Mutating a minibinder against a YCII-related protein

The target is a YCII-related domain-containing protein from Devosiaceae.

Target sequence: MKFLTMVKTLNPEVARQPPQALMQAIVQLGMEAGARMTETGGMSLAGTVSTRQGQLLTDGPFAEAKEMVGGYAIYELDSDAEIVRWTERFVELHRKHWPEWDGEVTILHLQQFNMAG

Starting binder sequence: NKELEEYEEYAMEVVDELYEEFEEDLAEDGTLDTWYDYMFDFNSLIAELIREYRELQKYVEENS

A model of the two together, with the target as the first chain:
Amino acid sequence: MKFLTMVKTLNPEVARQPPQALMQAIVQLGMEAGARMTETGGMSLAGTVSTRQGQLLTDGPFAEAKEMVGGYAIYELDSDAEIVRWTERFVELHRKHWPEWDGEVTILHLQQFNMAG
Amino acid sequence: NKELEEYEEYAMEVVDELYEEFEEDLAEDGTLDTWYDYMFDFNSLIAELIREYRELQKYVEENS
């Protein structure tokens, strides 16, 4: 089963400098995850394209990554229980090392359909 | 395994070096742009360290 996790800081005006111990612990957790974590990286807002009442609305693209939105990871795991466990460990590291951080991790199933060619 | 342990130590040193660089940059120019640049570099570094560790694990398994 493939999952996407997306990490968001809810209080960026307060939580501005992650502690060094948290950064070390995050790397160690990722190394423990190993092959289970197939991709990880940062996210920044590039822009939006939308329609509203039949009107096309474009905001951006932004020339530079002016705003980090968060981080992401893609996991290959056997169950929902496993992704919840990995995610709880990640959030607990924040609770332990950076108690002033308010944040959330969104967990999405990524369903891959075979595209016969 | 000794090679994996040595890489873990190396990875922690690399994280510490980036953090020290960040602290120096913040002391000189503590703008929000400096913070975003650091977080981008840190996320990129984390991804590379994890990828390299996974490749080393595979190498060790194949040669054990």

Nothing here has been measured in a lab: the structures and all effects on binding are a model's predictions.

The first step makes the mutation E23Q in the binder's first helix, and predicted binding stays about the same. The glutamate only grazes target Q17, while the glutamine forms a hydrogen bond with it. That bond may be worth little because water can satisfy both amides just as well. The starting design remains the parent sequence, the best so far and the basis for the next comparison.

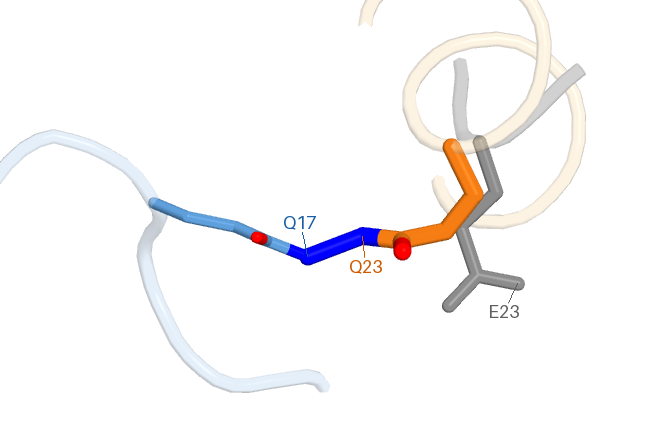
E23Q beside target Q17, with the old side chain in gray, the new one in orange and the target residue in blue. Only one of the repeated predictions is pictured each time, with dashes for its possible hydrogen bonds; the description keeps to bonds found in a majority of the models.

Step two combines A11L, V15F and D16Y in the first helix, giving a poorer predicted binder. L11 reaches target M31, and F15 extends from target M23 to Q24 and V27. Y16 keeps the aspartate's hydrogen bond to target Q24 but loses the one to Q20. The added bulk may shift the helix, since binder Y7 and F22 lose their packing. The mutations are dropped.

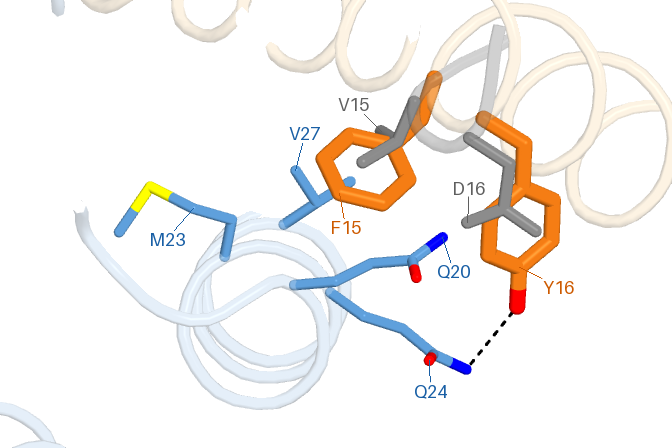
V15F and D16Y with target Q20, M23, Q24 and V27.

Next, Y36F in the second helix leaves predicted binding essentially unchanged. The tyrosine lies against target K66, E67 and M68, whereas the phenylalanine, lacking only the hydroxyl, finds no stable partner. Those contacts appear to contribute little. The parent sequence keeps Y36.

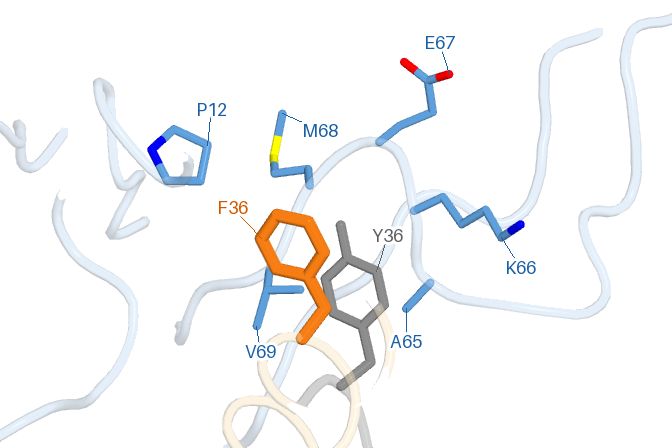
Y36F near target P12 and the stretch from A65 to V69.

Step four puts L26T in the first helix and Y36H and Y53M in the second. Together they are predicted to impair binding severely. The original side chains touch target Q17, K66 to M68, and M31, respectively. The variant cannot be placed reliably on the target, so there are no new contacts to explain the loss, and it is set aside.

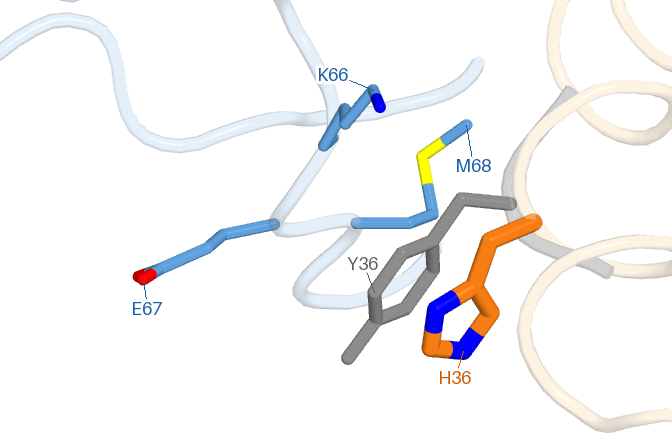
Y36H with target K66, E67 and M68.

L26E in the first helix, with W35S and A47L in the second, makes a far poorer predicted binder. In the parent sequence, L26 meets target Q17, A47 meets target T40, and W35 lies against target R16 and hydrogen bonds to its backbone. Serine could hardly fill the space of that ring, but the variant's position is too uncertain to confirm this explanation. Nothing is carried forward.

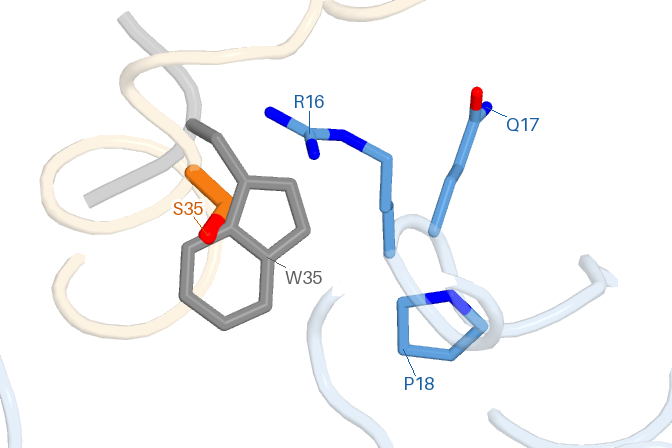
W35S beside target R16, Q17 and P18.

Step six changes the second helix with W35F, N43P and I50V, and is predicted to impair binding. F35 touches target R16 and P18 but cannot make tryptophan's hydrogen bond. P43 sits against target G41 instead of G42, and V50 adds target M31 to its contacts with G30 and M37. Proline tends to disrupt helices, which makes it a suspect, though it is not tested alone. The parent sequence stands.

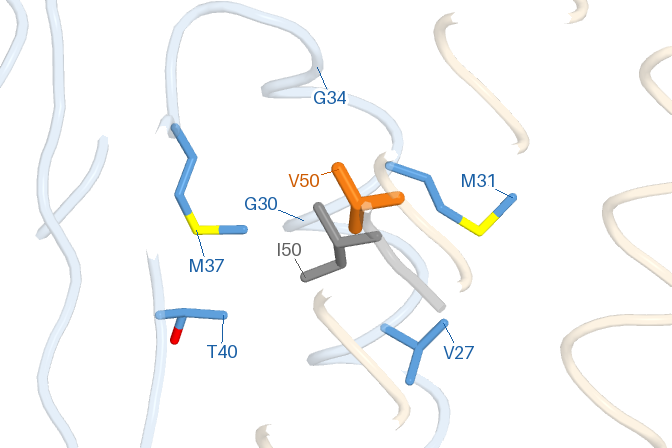
I50V among target V27, G30, M31, G34, M37 and T40.

F42V, also in the second helix, makes no appreciable difference to predicted binding. The smaller valine almost loses contact with target M23. New contacts elsewhere, including binder L32 with target P12 and binder W35 with target T9, may compensate. F42 is retained.

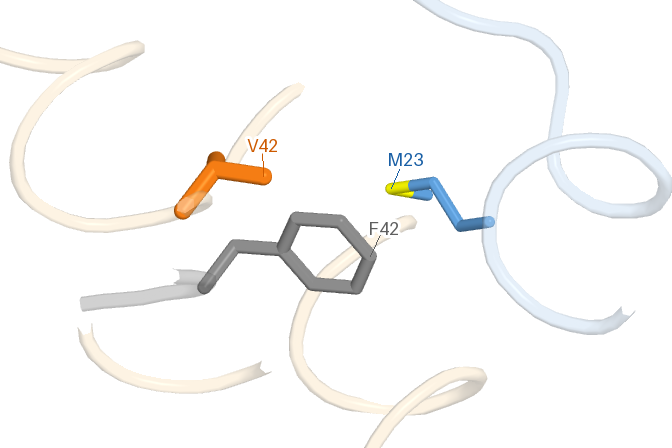
F42V next to target M23.

Step eight brings G30D in the loop between the helices, plus W35Y and A47Q in the second helix. The result is a far better predicted binder. Where glycine has no lasting contact, D30 forms a salt bridge with the positively charged target R16. Y35 gives up tryptophan's hydrogen bond but keeps an aromatic ring against target R16 and also touches Q17. Q47 still rests on target T40 and adds a hydrogen bond to its backbone. The charge pair is a plausible source of the gain, although this step cannot separate the mutations. All three enter the parent sequence.

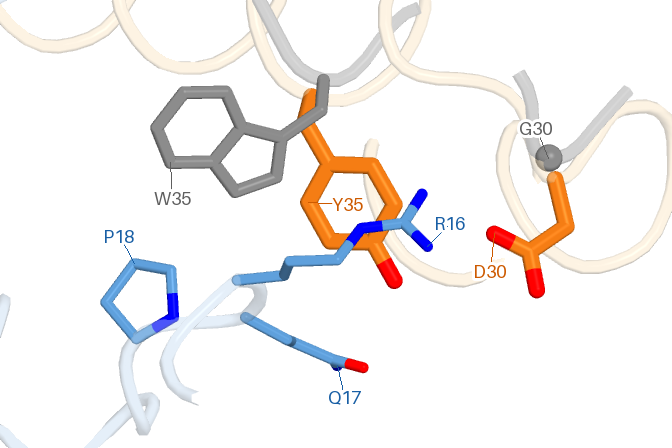
W35Y and G30D with target R16, Q17 and P18.

In the first helix, Y19I, F22Y and E23A are predicted to impair binding sharply. Y19 hydrogen bonds to target Q17 and the backbone of P18 while lying across P19, Q20 and M23. Isoleucine, with neither ring nor hydroxyl, keeps only the packing against target Q20 and M23. Y22 gains a hydrogen bond to the backbone of target R16, and binder position 23 stays marginal. Losing Y19 seems the likeliest cause, and the variant is dropped.

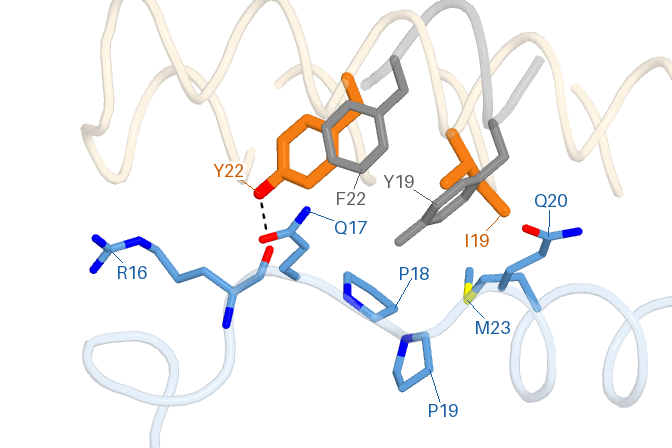
Y19I and F22Y with target R16 through Q20 and M23.

Step ten, F40P in the second helix, gives a much poorer predicted binder. F40 only brushes target M68, and proline makes no steady contact, so little is lost directly. More probably, proline distorts the helix because it lacks a backbone NH. Consistent with a wider shift, binder V15 loses target M23 and V27, and binder L26 loses target Q17. F40 stays.

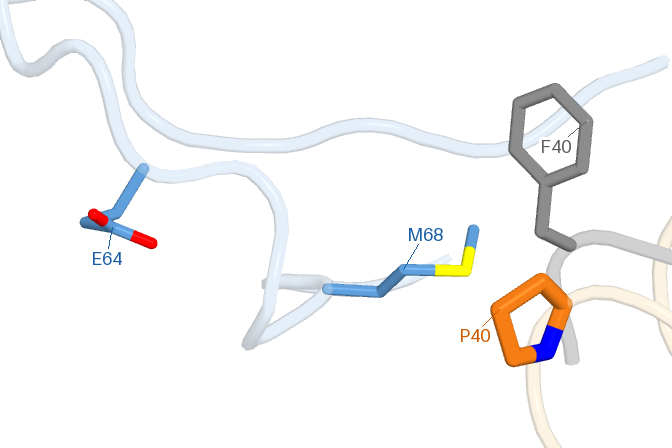
F40P near target E64 and M68.

Y53H, toward the end of the second helix, is predicted to improve binding. Both rings rest against target M31, so the contacts do not explain the gain. H53 joins the parent sequence.

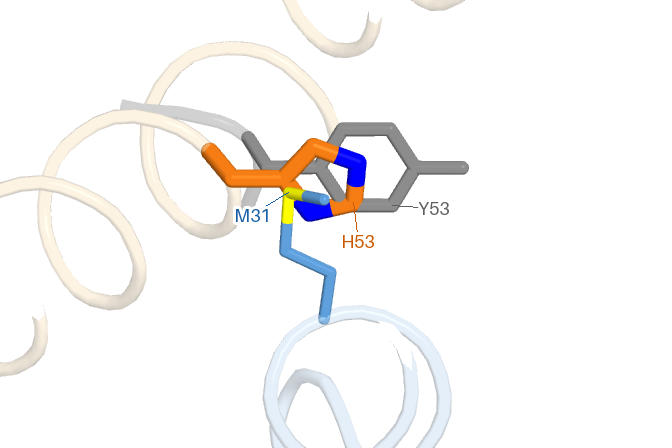
Y53H beside target M31.

Step twelve restores a starting residue with Q47A, and predicted binding holds about level. Alanine still touches target T40 but loses the hydrogen bond to its backbone. That bond seems dispensable, which points toward G30D or W35Y as the source of the gain in step eight. The parent sequence keeps Q47.

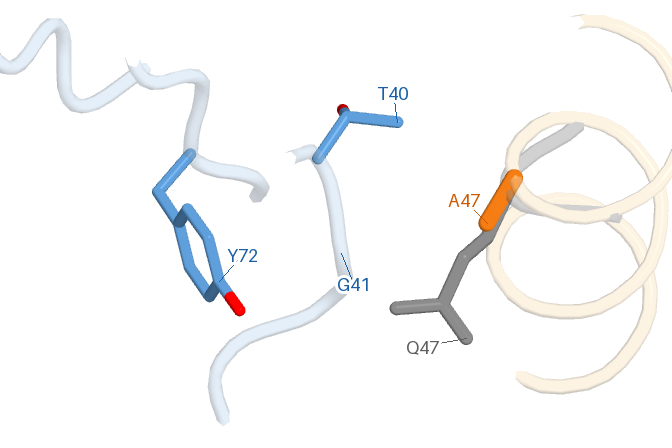
Q47A with target T40, G41 and Y72.

With R51K in the second helix, the design is neither a better nor a poorer predicted binder. The swap preserves the positive charge, and neither side chain engages the target consistently. R51 remains.

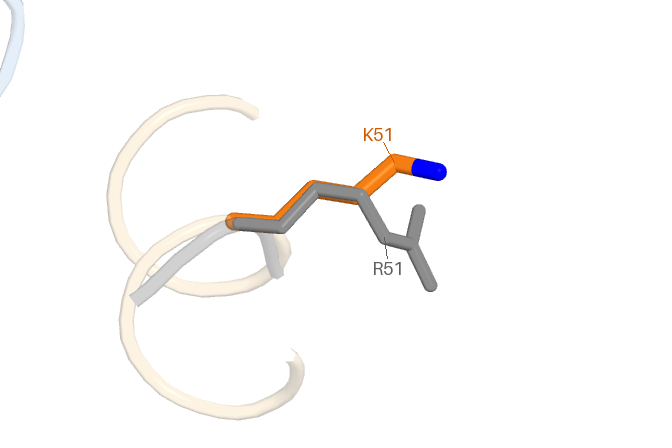
R51K, with no target residue close enough to be drawn.

Step fourteen combines I46A, I50L and H53Y in the second helix and yields a better predicted binder. A46 gives up isoleucine's packing against target I26 and V27, only skimming the latter. L50 stays on target G30 and trades M37 for M31, which binder Y53 touches just as the histidine does. Binder R54 gains a hydrogen bond to the backbone of target T38. Since histidine outranked tyrosine when tested alone, the gain plausibly comes from positions 46 and 50, perhaps by letting the helix settle differently. All three mutations are carried forward.

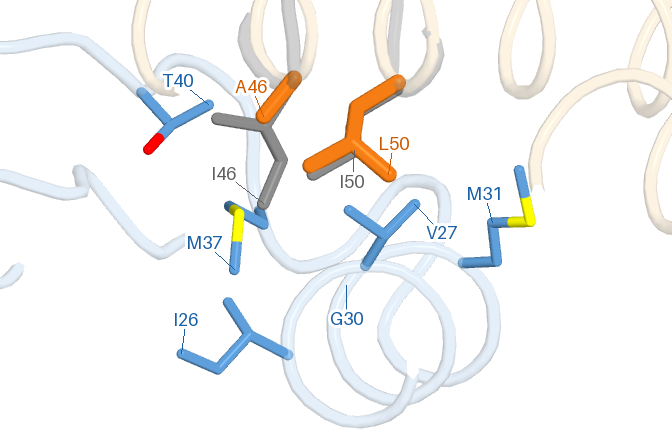
I50L and I46A with target I26, V27, G30, M31, M37 and T40.

V15L in the first helix, with L32R and F42S in the second, is predicted to impair binding greatly. L15 loses target M23, though its backbone gains a hydrogen bond to Q20. R32 exchanges packing against target P12 and R16 for a salt bridge with E67. S42 retains almost none of phenylalanine's contact with target M23, I26 and V27, and binder Y19 loses its hydrogen bonds to the target backbone. The new polar contacts apparently cannot replace the hydrophobic ones, although valine was tolerated at position 42 in an earlier design. The parent sequence is unchanged.

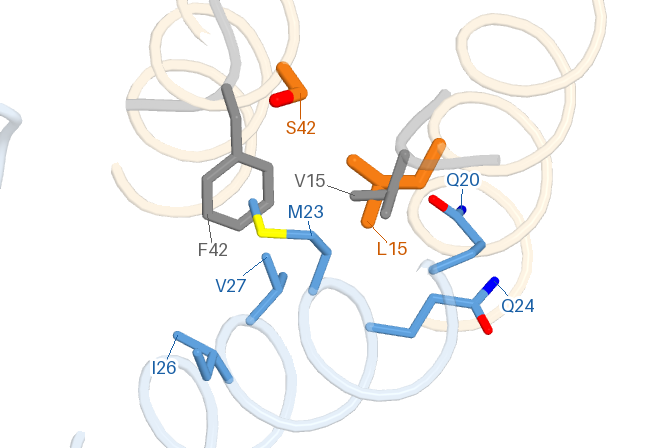
V15L and F42S with target Q20, M23, Q24, I26 and V27.

Step sixteen introduces A11H in the first helix and L32V and D33H in the second, producing a far poorer predicted binder. Of the original residues, only L32 is well engaged, against target P12 and R16. A11 scarcely reaches target M31, and D33 has no regular partner. Shortening L32 or crowding position 11 could be responsible, but the model finds no dependable arrangement for the complex, so the cause stays open. None of these is kept.

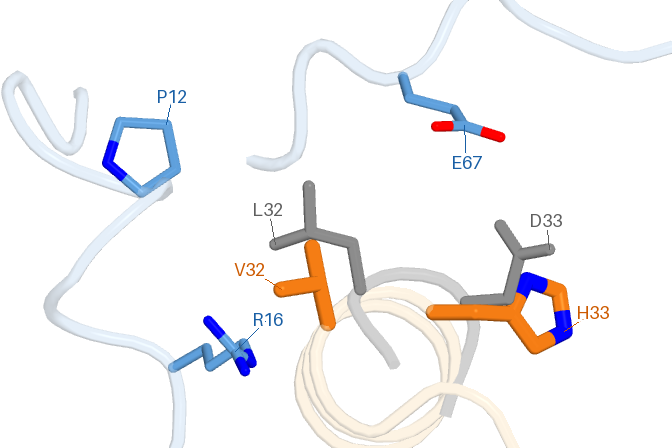
L32V and D33H with target P12, R16 and E67.

T31Q, in the binder's loop, has little effect on predicted binding. Threonine makes only glancing contact with target R16 and glutamine has no steady partner, so little seems to be at stake here. T31 stays in the parent sequence.

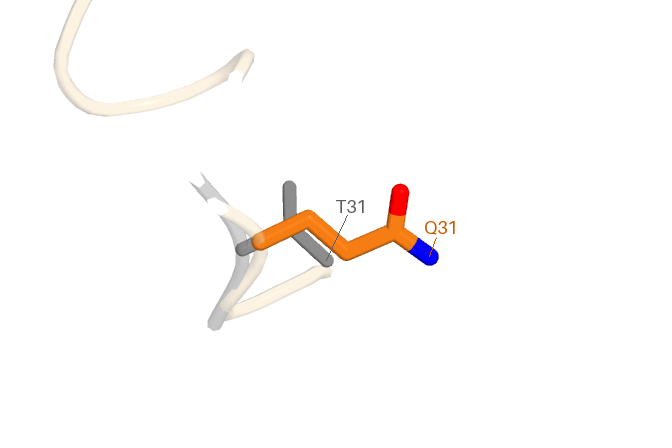
T31Q, with no target residue near enough to show.

Step eighteen makes Y35W, M39W and Q47H in the second helix, and the variant is a poorer predicted binder. W35 keeps target R16 but exchanges P18 for T9. W39 keeps target M23 and adds V69. H47 preserves the hydrogen bond to the backbone of target T40 without glutamine's packing, and binder R54 loses its bond to target T38. The two tryptophans may be too bulky to let the helix sit as before. The mutations are not adopted.

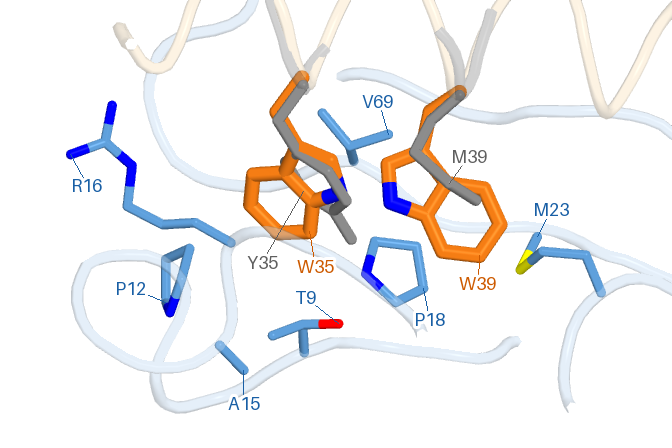
Y35W and M39W with target T9, R16, P18, M23 and V69.

The best design overall comes from step fourteen. It differs from the start by G30D, W35Y, I46A, A47Q and I50L, and is a far better predicted binder with a confidently modelled interface.

Final binder sequence: NKELEEYEEYAMEVVDELYEEFEEDLAEDDTLDTYYDYMFDFNSLAQELLREYRELQKYVEENS

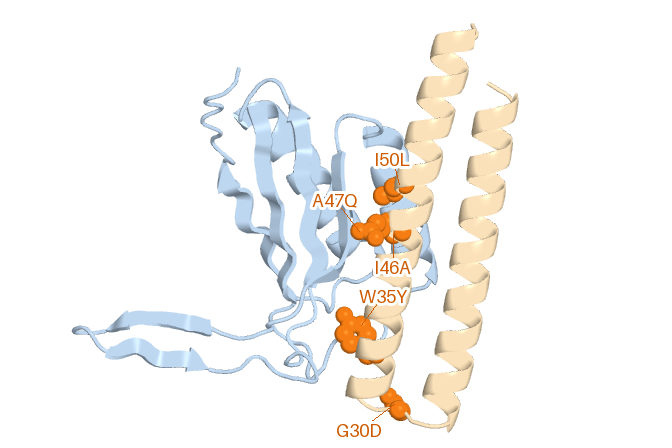
The whole final complex, with the target in pale blue, the binder in pale orange and the side chains that differ from the start as orange spheres.

The predictions favor a binder that holds both the target loop from R16 to P19 and the helix after it. At the loop, that means an acidic residue at binder position 30 to pair with target R16, with leucine at 32 and tyrosine at 35 packed alongside. Tyrosine at binder position 19 supplies both a ring for packing and hydrogen bonding to the target backbone. These preferences are inferred from mutations made in groups.

Along the target helix, M23, V27 and M31 suit nonpolar or aromatic partners, supplied by binder M12, V15, Y38, M39, F42, L50 and a ring at 53, while binder D16 hydrogen bonds to target Q20 and Q24. Fit appears to matter more than bulk, since the best design pairs a small A46 with L50. Binder R54 and Q47 bond to the target backbone at M37, T38 and T40, although alanine does about as well at 47.

The predictions argue against proline in the second helix, even at a position that hardly meets the target. They also disfavor combinations that enlarge binder V15 or M39, or that remove the packing of L26, L32, Y19 or the aromatic ring at 35.